Interviewer: The surface this nanobody covers is mostly helical, with some strand and loop, and mixes glutamates with aromatic side chains. It belongs to a PD-(D/E)XK endonuclease-like domain-containing protein.

The target is: MIETRYNYTELKRRSVEGQRLYTCPDGNAVPSVTTILDKTKPEEKKQALMKWRRSVGEQKAQQIVTEAANRGTRMHKYLEDHINGETLKESVTNPYAQQSLDMAKIVIKEGLKHVDEFWGTEVALYFPEIYAGTTDCVGIHQGEGAILDFKQSNKPKKREWIEDYFLQLAAYAEAHNEVHGTDIRKGVVLMCTKDYQYQEFISEGAEFEMWRTLWWQRVEEYYKKYR

The starting nanobody is: EVQLVESGGGLVQPGGSLRLSCAASGFTFNVVFMSWVRQAPGKGLEWVATIGRSGRKKYYVDSVKGRFTISRDNAKKSLYLQMNSLRAEDTAVYYCARNDYGSDNPDNIGSIEHRGQGTLVTVSS

Structure prediction before any mutation:
């Protein structure tokens, strides 16, 4: 199922003071895309998260976040296995694993049908000396090179709420283009809610160019403040 | 505060060579595209060359292709322009600048309002 078009190199990962770092092939450790986004998050989004945590209670909020993360991790593993050519089980006995399996099957049925080629899954990407990260999938989506990102969500999302996802897609495209000489200008979020609703969000054309510009603004802000 | 200081200009005969340098400070050098622009006596600004963040991507105005080479050293926060086979029409004050448009518009000079004194290149017999 995977077409080997580019040589993707694994990168060493480590956490330092709660910050994820990657060691690039030719350089020193660099921050992850998600670290850059977290460290440059607008103050109003920080305040909204704090208000939500206070409204539900810290213990309950942490339980919700942890359950979402685990559900997403299981779903991503099923998707990765499928793309690597493994046949997914019809069912499993653990009800939490079964939920993630059902979500993965929905993403396969509704989203992956539009992927013409898979170049890799869990692909480490880097922009030399500046940032790195791991994207869920890279390939051809509806005839165009694209960065693909799989997301679980507790509830359906509006496009205006997921700006960081589009920044991530742009960051990974920029890294892939820099190292592998491609011209990827498309990002796709394939999202399934815990209640099995599918959503797809595509960044392309002028909108992709905007997110690319905004990504580099967040990078510059990060290095001005923290490095 | 963004500062860009150009150097290396001078008087040279047609066919000669010069190497311009630009020292950058006050911003994160390796995350922006950088450009050289020039202004001939009595004329407006003309874009000359642009270089990408890592130094791999390079763009030139047609009149200097094959004669000029743009380069950068991110560790030294420096931008360079090697000018060979100089002609009288290359006579100008040369300025370095940030290019905030990147690959989408590498020849755009609309954001080049901040400059030091520039460096004068005179090509004359």
């Amino acid at each position: 199922m995977i077409e080997t078009r580019y040589n993707y190199t694994e990168l060493k990962r480590r956490s330092v003071e709660g910050q994820r770092l990657y060691t690039c092939p030719d350089g020193n450790a660099v921050p992850s895309v998600t670290t850059i986004l977290d460290k440059t998050k607008p103050e109003e989004k920080k305040q909204a998260l704090m208000k939500w945590r206070r409204s539900v209670g810290e213990q309950k909020a942490q339980q919700i976040v942890t359950e979402a993360a685990n559900r997403g991790t299981r779903m991503h593993k099923y998707l990765e296995d499928h793309i690597n050519g493994e046949t997914l089980k019809e069912s499993v006995t653990n009800p939490y694993a079964q939920q993630s399996l059902d979500m993965a099957k929905i993403v396969i049925k509704e989203g992956l049908k539009h992927v013409d080629e898979f170049w890799g899954t869990e692909v480490a990407l880097y922009f030399p000396e500046i940032y790195a990260g791991t994207t869920d999938c890279v390939g051809i989506h509806q005839g165009e090179g694209a960065i693909l990102d799989f997301k679980q969500s507790n509830k359906p999302k509006k496009r205006e709420w997921i700006e960081d996802y589009f920044l991530q897609l742009a960051a990974y495209a920029e890294a892939h283009n820099e190292v592998h000489g491609t011209d990827i200008r498309k990002g796709v979020v394939l999202m399934c809610t815990k209640d099995y609703q599918y959503q797809e969000f595509i960044s392309e054309g002028a909108e992709f160019e905007m997110w690319r510009t905004l990504w580099w603004q967040r990078v510059e802000e990060y290095y001005k403040k923290y490095r | 505060e963004v500062q860009l200081v150009e150097s290396g200009g001078g008087l040279v005969q047609p066919g000669g060579s010069l190497r311009l340098s630009c020292a950058a400070s006050g911003f994160t050098f390796n995350v922006v595209f950088m450009s050289w622009v020039r202004q001939a006596p009595g004329k407006g600004l003309e874009w000359v060359a642009t270089i990408g963040r890592s130094g791999r991507k390079k763009y030139y105005v047609d009149s200097v292709k094959g004669r000029f080479t743009i380069s950068r050293d991110n560790a030294k926060k420096s931008l360079y322009l090697q000018m060979n086979s100089l002609r009288a029409e290359d006579t100008a004050v040369y300025y370095c600048a940030r290019n905030d448009y990147g690959s989408d518009n590498p020849d755009n000079i609309g954001s080049i309002e901040h400059r030091g004194q520039g460096t004068l290149v005179t090509v004359s017999s």

How should we read the trials?

Designer: Every structure and binding effect here is computed, not measured. Each trial mutates the working design, the best so far. Numbering is sequential, not an antibody scheme: the binder ends at 125, and all target residues we discuss have higher numbers.

Interviewer: Binder R53, in CDR2, lies against target F127 and W216 and forms a salt bridge with E174. R98, in CDR3, pairs with E220. Would R53T/R98N make the binder better?

Designer: Probably not; it looks far worse, with no reliable placement on the target. Removing positive charges that face glutamates is a plausible cause, though neither mutation is isolated.

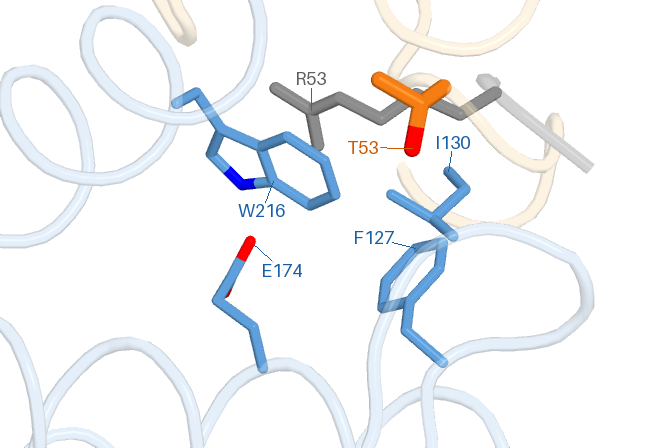
R53T beside target F127, I130, E174 and W216, with the old side chain gray, the new one orange and target residues blue. Each close-up shows one of several predicted models, with close polar atoms joined by dashes; only those that persist from model to model count as bonds in the text.

Interviewer: V31, in CDR1, touches target I130, W216, V219 and E220. R53 pairs with E174, and R56 hydrogen-bonds to the E178 backbone. Does V31M/R53F/R56K improve recognition?

Designer: No, predicted recognition worsens sharply, and the binding geometry becomes uncertain. Phenylalanine might suit the aromatic neighbors but cannot replace the salt bridge. The other mutations may also contribute.

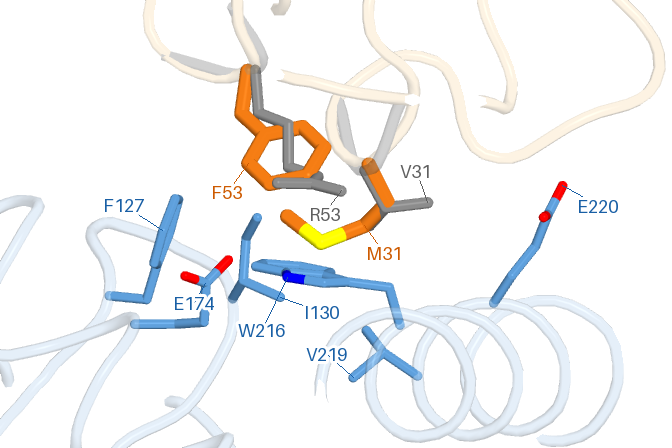
V31M/R53F laid onto the earlier pose, near target F127, I130, E174 and W216.

Interviewer: S54 hydrogen-bonds to target E178. D104 pairs with R212 but touches the like-charged E209. How does S54Y/D104Q alter the interaction?

Designer: The modelled interaction is greatly diminished, leaving no trustworthy contacts to inspect. Tyrosine may be too bulky for the serine's place, and glutamine gives up a charge pair.

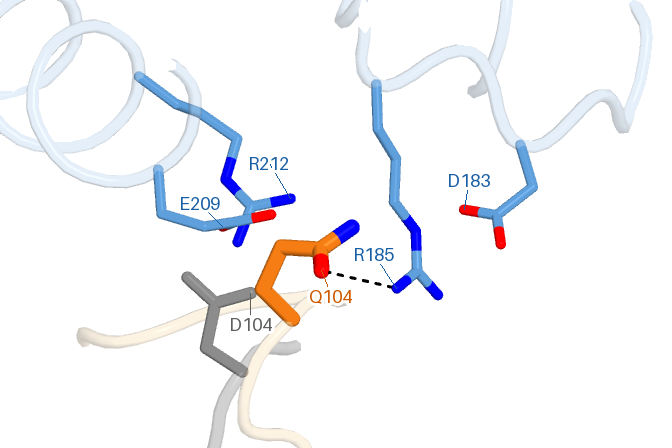
D104Q among target D183, R185, E209 and R212.

Interviewer: Suppose R56L/R98Y replaces the arginines that reach the target's E178 backbone and E220. Would this be a poorer binder?

Designer: Yes, a far poorer one is predicted, without a convincing docked arrangement. Losing positive charge against an acidic surface may again be responsible. The starting sequence remains the working design.

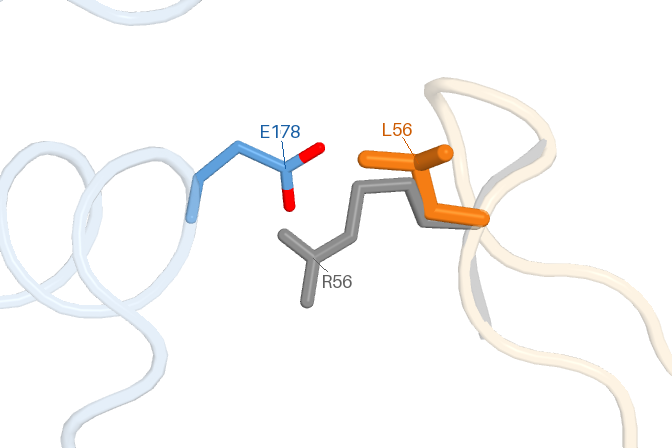
R56L laid onto the earlier pose, beside target E178.

Interviewer: N30 only grazes target E129 and I130. Would N30K make the binder better?

Designer: Probably, yes, by a large margin, so it is carried forward. K30 hydrogen-bonds to the E129 backbone and rests against I130 and Y223. Lysine's length apparently lets its amine reach the loop while its carbon chain covers nonpolar surface. Elsewhere, binder N74 gains a hydrogen bond to E129, S54 settles against P128 and E178, and D104 eases off E209.

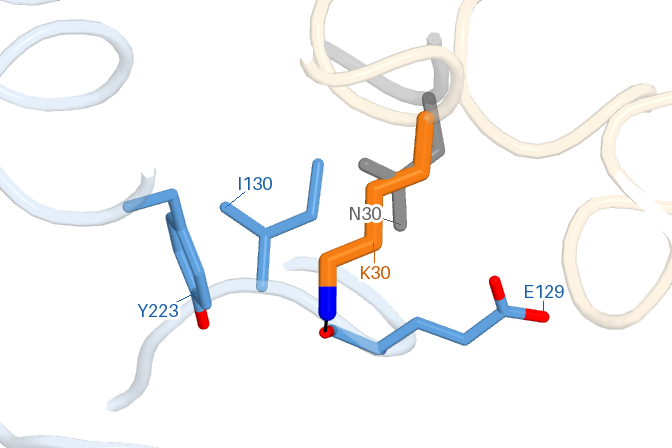
N30K with target E129, I130 and Y223.

Interviewer: T28 touches target Y223, and D104 now pairs with both R185 and R212. Does T28I/D104E improve recognition?

Designer: No, predicted recognition is about the same, and neither mutation is kept. I28 spreads across E220, Y223 and K224. E104 keeps the R212 bridge and hydrogen-bonds to T213, but loses R185 and presses against E209. Gains and losses may cancel.

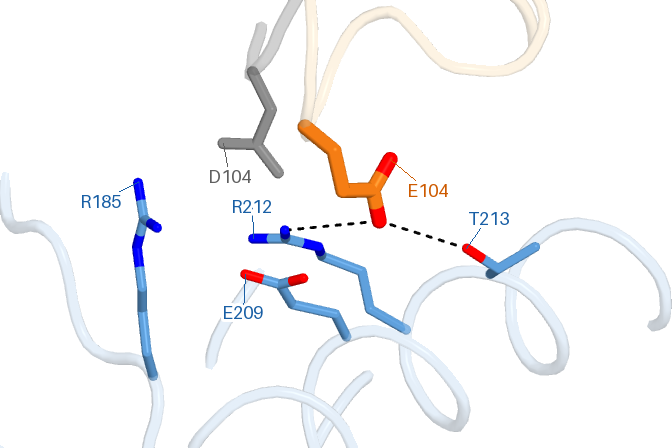
D104E with target R185, E209, R212 and T213.

Interviewer: T28 still meets target Y223, while R53 contacts F127, I130, W216 and E174. How does T28N/R53K alter the interaction?

Designer: It is greatly diminished in the prediction, with no dependable pose. Lysine preserves the charge, so arginine's reach and flat guanidinium group may matter beside these aromatics. T28N could share the blame, however.

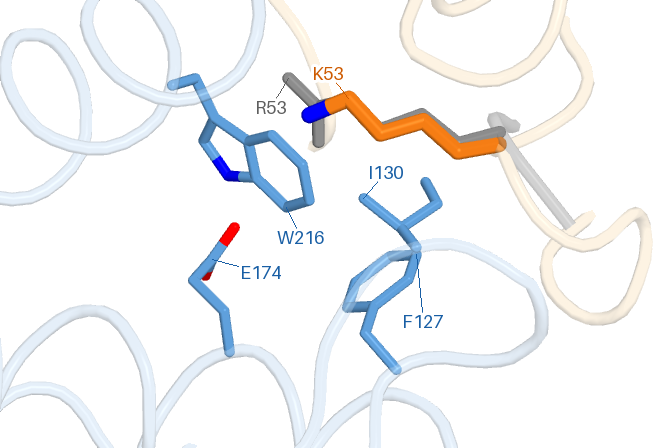
R53K with target F127, I130, E174 and W216.

Interviewer: Suppose D104L removes the aspartate that bridges target R185 and R212, close to E209. Would the binder be poorer?

Designer: No, it is predicted to be about as good, and the working design stays. L104 makes no lasting contact. Perhaps those salt bridges earn little once repulsion from E209 and the cost of shedding water are counted.

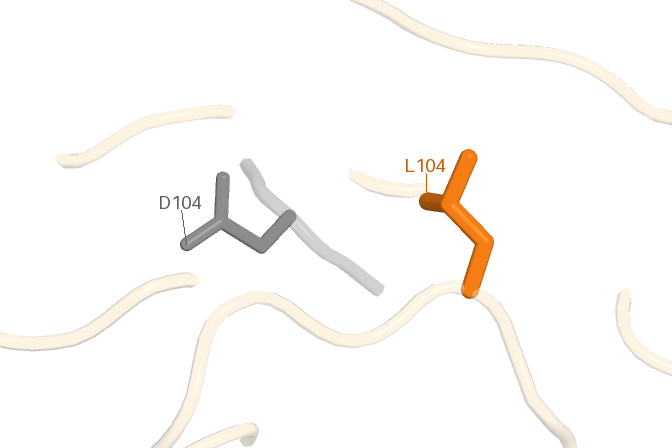
D104L, with the old binder laid onto the new pose and no target residue close enough to draw.

Interviewer: T28 sits against target Y223, whereas S103 has no regular partner. Would T28I/S103T make the binder better?

Designer: Probably, yes, and both join the working design. I28 contacts E220, Y223 and K224, and T103 leans on R212. Added nonpolar contact may explain the gain, though its division between them is unclear. Binder R98 loses its bridge to E220, suggesting that this pairing is dispensable here.

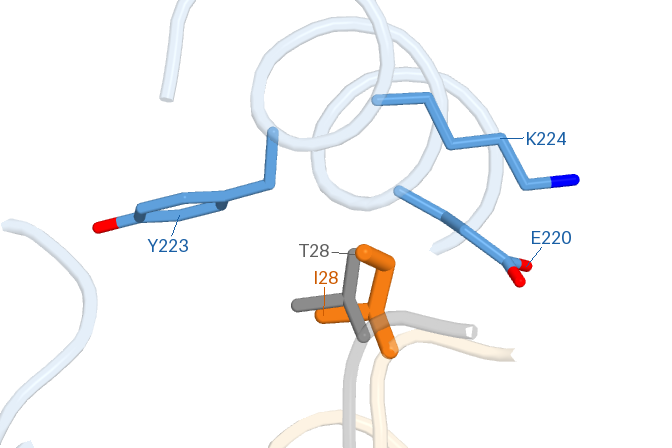
T28I with target E220, Y223 and K224.

Interviewer: V31 now touches target I130, W216 and E220, while V32 and G102 touch nothing consistently. Does V31L/V32Y/G102S improve recognition?

Designer: Yes, predicted recognition improves, and all three are kept. L31 meets I130, V219 and E220. Y32 lies against E220 and hydrogen-bonds to it, while S102 stays unengaged. R53 gains contact with I130, and I28 leaves E220. A tyrosine hydroxyl reaching a carboxylate is an attractive explanation, but leucine's different fit could also count.

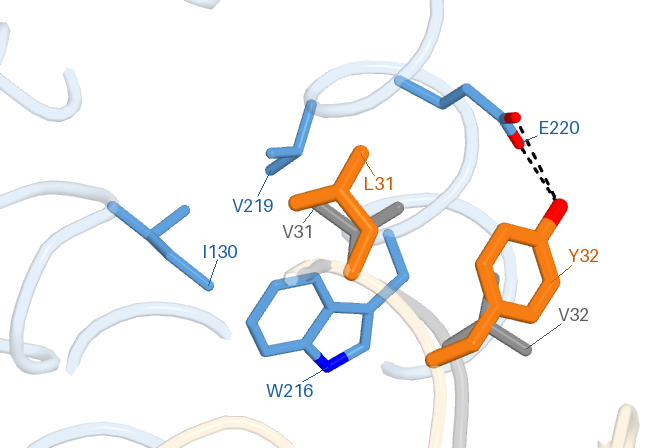
V31L/V32Y with target I130, W216, V219 and E220.

Interviewer: I28 touches target Y223 and K224, Y32 bonds to E220, and S54 meets P128 and E178. How does I28F/Y32N/S54T alter the interaction?

Designer: The computed interaction is diminished, so the set is dropped. F28 adds R227 and T54 adds F127, but N32 loses E220. Among other shifts, binder K30 and R53 lose I130, and K57 loses a salt bridge to E178. Asparagine may be too short to replace tyrosine, and the new contacts apparently do not compensate.

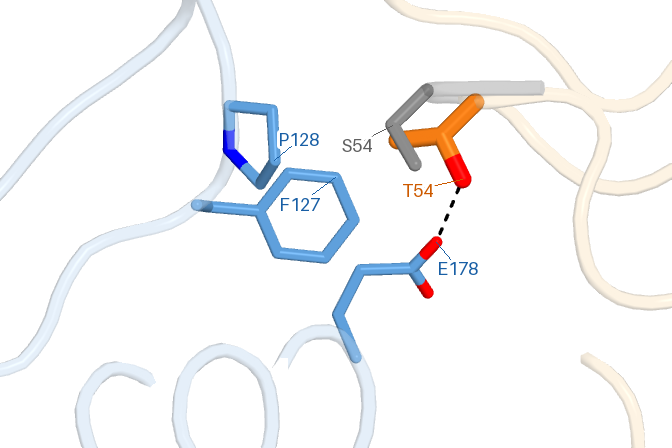
S54T with target F127, P128 and E178.

Interviewer: Neither Y101 nor E113, both in CDR3, holds a stable target contact. Would Y101F/E113D make a poorer binder?

Designer: No, a better one is expected, and it becomes the working design. F101 nestles against W216, Q217 and E220, while D113 has no persistent partner. D104 takes over from T103 in resting against R212; R53 loses I130, and K57 its E178 bridge. Without a hydroxyl, the ring may settle more easily on the helix, though E113D could act indirectly.

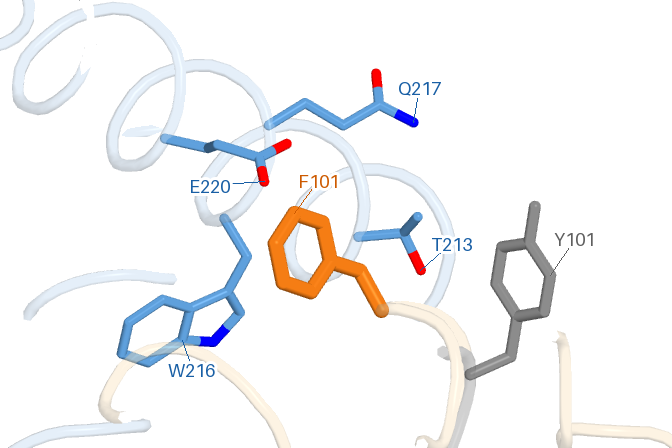
Y101F, with the old binder laid onto the new pose, near target T213, W216, Q217 and E220.

Interviewer: F33 has no settled contact. S54 touches target P128 and hydrogen-bonds to E178. Would F33E/S54T make the binder better?

Designer: Probably not; it looks unchanged, and we keep neither. E33 finds no partner either. T54 adds F127 and retains the side-chain hydrogen bond to E178 but loses the backbone one, possibly an even trade.

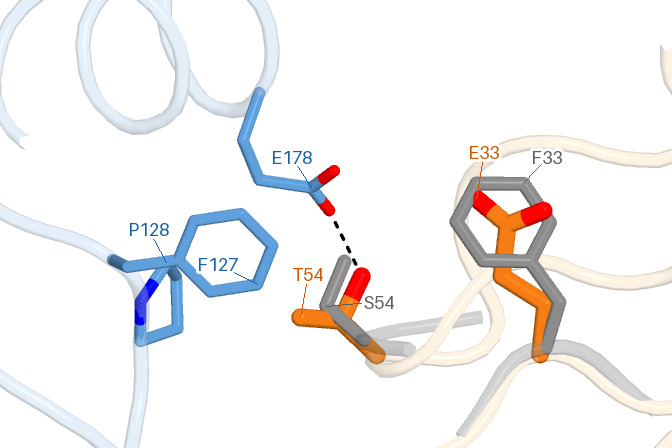
F33E/S54T with target F127, P128 and E178.

Interviewer: K30 bonds to the target's E129 backbone and touches I130 and Y223. D104 bridges R185 and R212, and P106 is unengaged. Does K30R/D104R/P106I improve recognition?

Designer: No, modelled recognition is essentially unaffected, so the working design stands. R30 keeps the backbone bond and I130 but loses Y223. R104 pairs with D183 and E209 while crowding the like-charged R185 and R212. I106 stays free, and S102 and T103 gain backbone hydrogen bonds with R212. This mixed patch seems to offer either charge both attraction and repulsion.

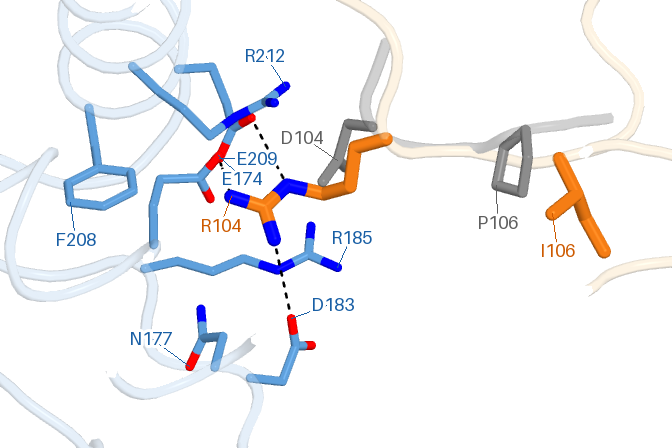
D104R/P106I with target residues including D183, R185, E209 and R212.

Interviewer: S54 still sits against target P128 and E178. How does S54T alone alter the interaction?

Designer: It leaves the predicted interaction about the same, so serine stays. Threonine again adds F127 and gives up the backbone bond with E178. There appears to be room for a methyl group, but no net reward.

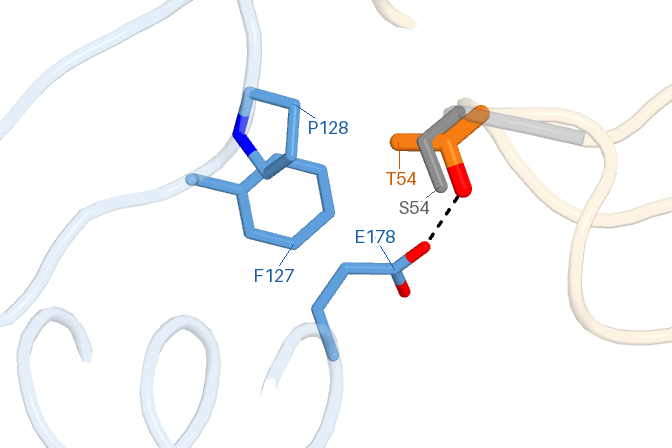
S54T beside target F127, P128 and E178.

Interviewer: I28 contacts target Y223 and K224, and K30 reaches E129, I130 and Y223. Suppose I28L/K30T were present. Would the binder be poorer?

Designer: Yes, far poorer by prediction. L28 touches E220 and Y223 but not K224, and T30 retains only I130. Threonine, like the original asparagine, is probably too short for the E129 backbone bond, although I28L may add to the loss.

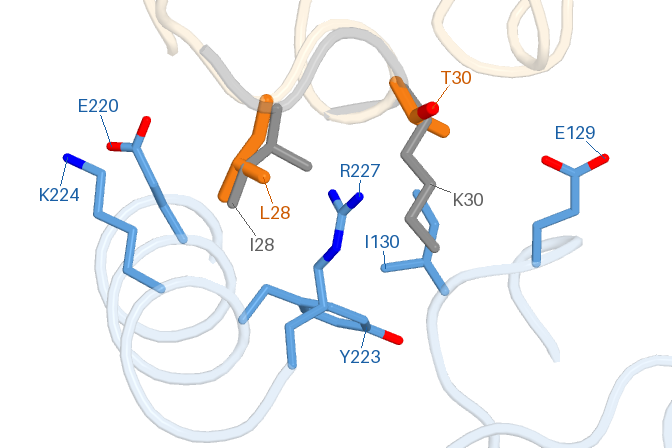
I28L/K30T with target E129, I130, E220, Y223, K224 and R227.

Interviewer: K30 holds those same contacts, R53 meets target F127, W216 and E174, and K57 just brushes N177 and E178. Would K30M/R53Y/K57Q make the binder better?

Designer: Probably not; it looks far worse, and no credible complex emerges. Methionine cannot donate lysine's hydrogen bond, tyrosine cannot form arginine's salt bridge, and every mutation removes positive charge. Any of these could matter.

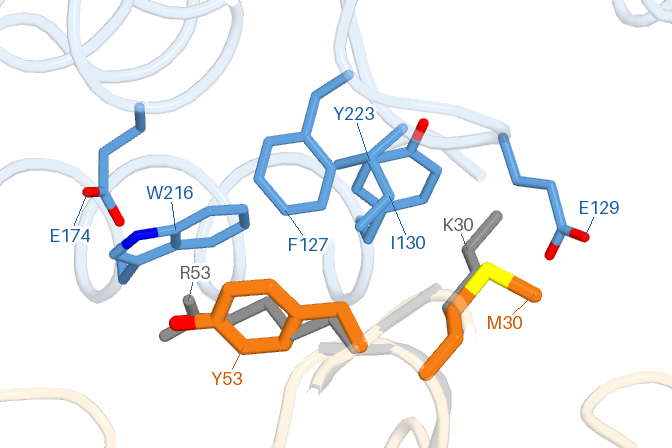
K30M/R53Y laid onto the earlier pose, near target F127, E129, I130, E174, W216 and Y223.

Interviewer: Which design comes out best overall?

Designer: The one carrying T28I/N30K/V31L/V32Y/Y101F/G102S/S103T/E113D. It is predicted to be far better than the start, with a confidently modelled interface.

Its sequence is: EVQLVESGGGLVQPGGSLRLSCAASGFIFKLYFMSWVRQAPGKGLEWVATIGRSGRKKYYVDSVKGRFTISRDNAKKSLYLQMNSLRAEDTAVYYCARNDFSTDNPDNIGSIDHRGQGTLVTVSS

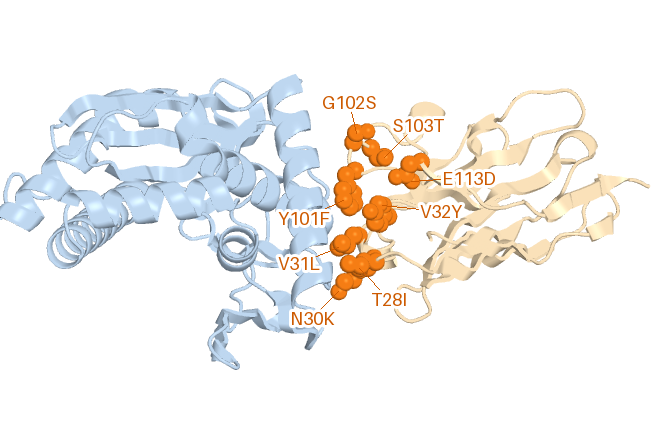
The final complex, with the target pale blue, the binder pale orange and side chains that differ from the start as orange spheres.

Interviewer: What does this target want from a binder?

Designer: The predictions most clearly favor a long, positive hydrogen-bond donor at binder position 30, reaching the target's E129 backbone across I130. Lysine alone brings a large gain, and arginine seems tolerated. They also favor keeping R53 against E174, F127 and W216, and a small hydroxyl side chain at 54 for E178.

Along the target helix from W216 to K224, they favor nonpolar I28, L31 and F101, with Y32 bonding to E220. That evidence, like the evidence for R53, comes from combined mutations. Position 104 looks permissive despite its salt bridges.

The predictions argue against shortening 30 or 32, placing a bulky ring at 54, replacing R53, or stripping positive charges that face the target's glutamates. Extra contacts alone do not guarantee better predicted binding.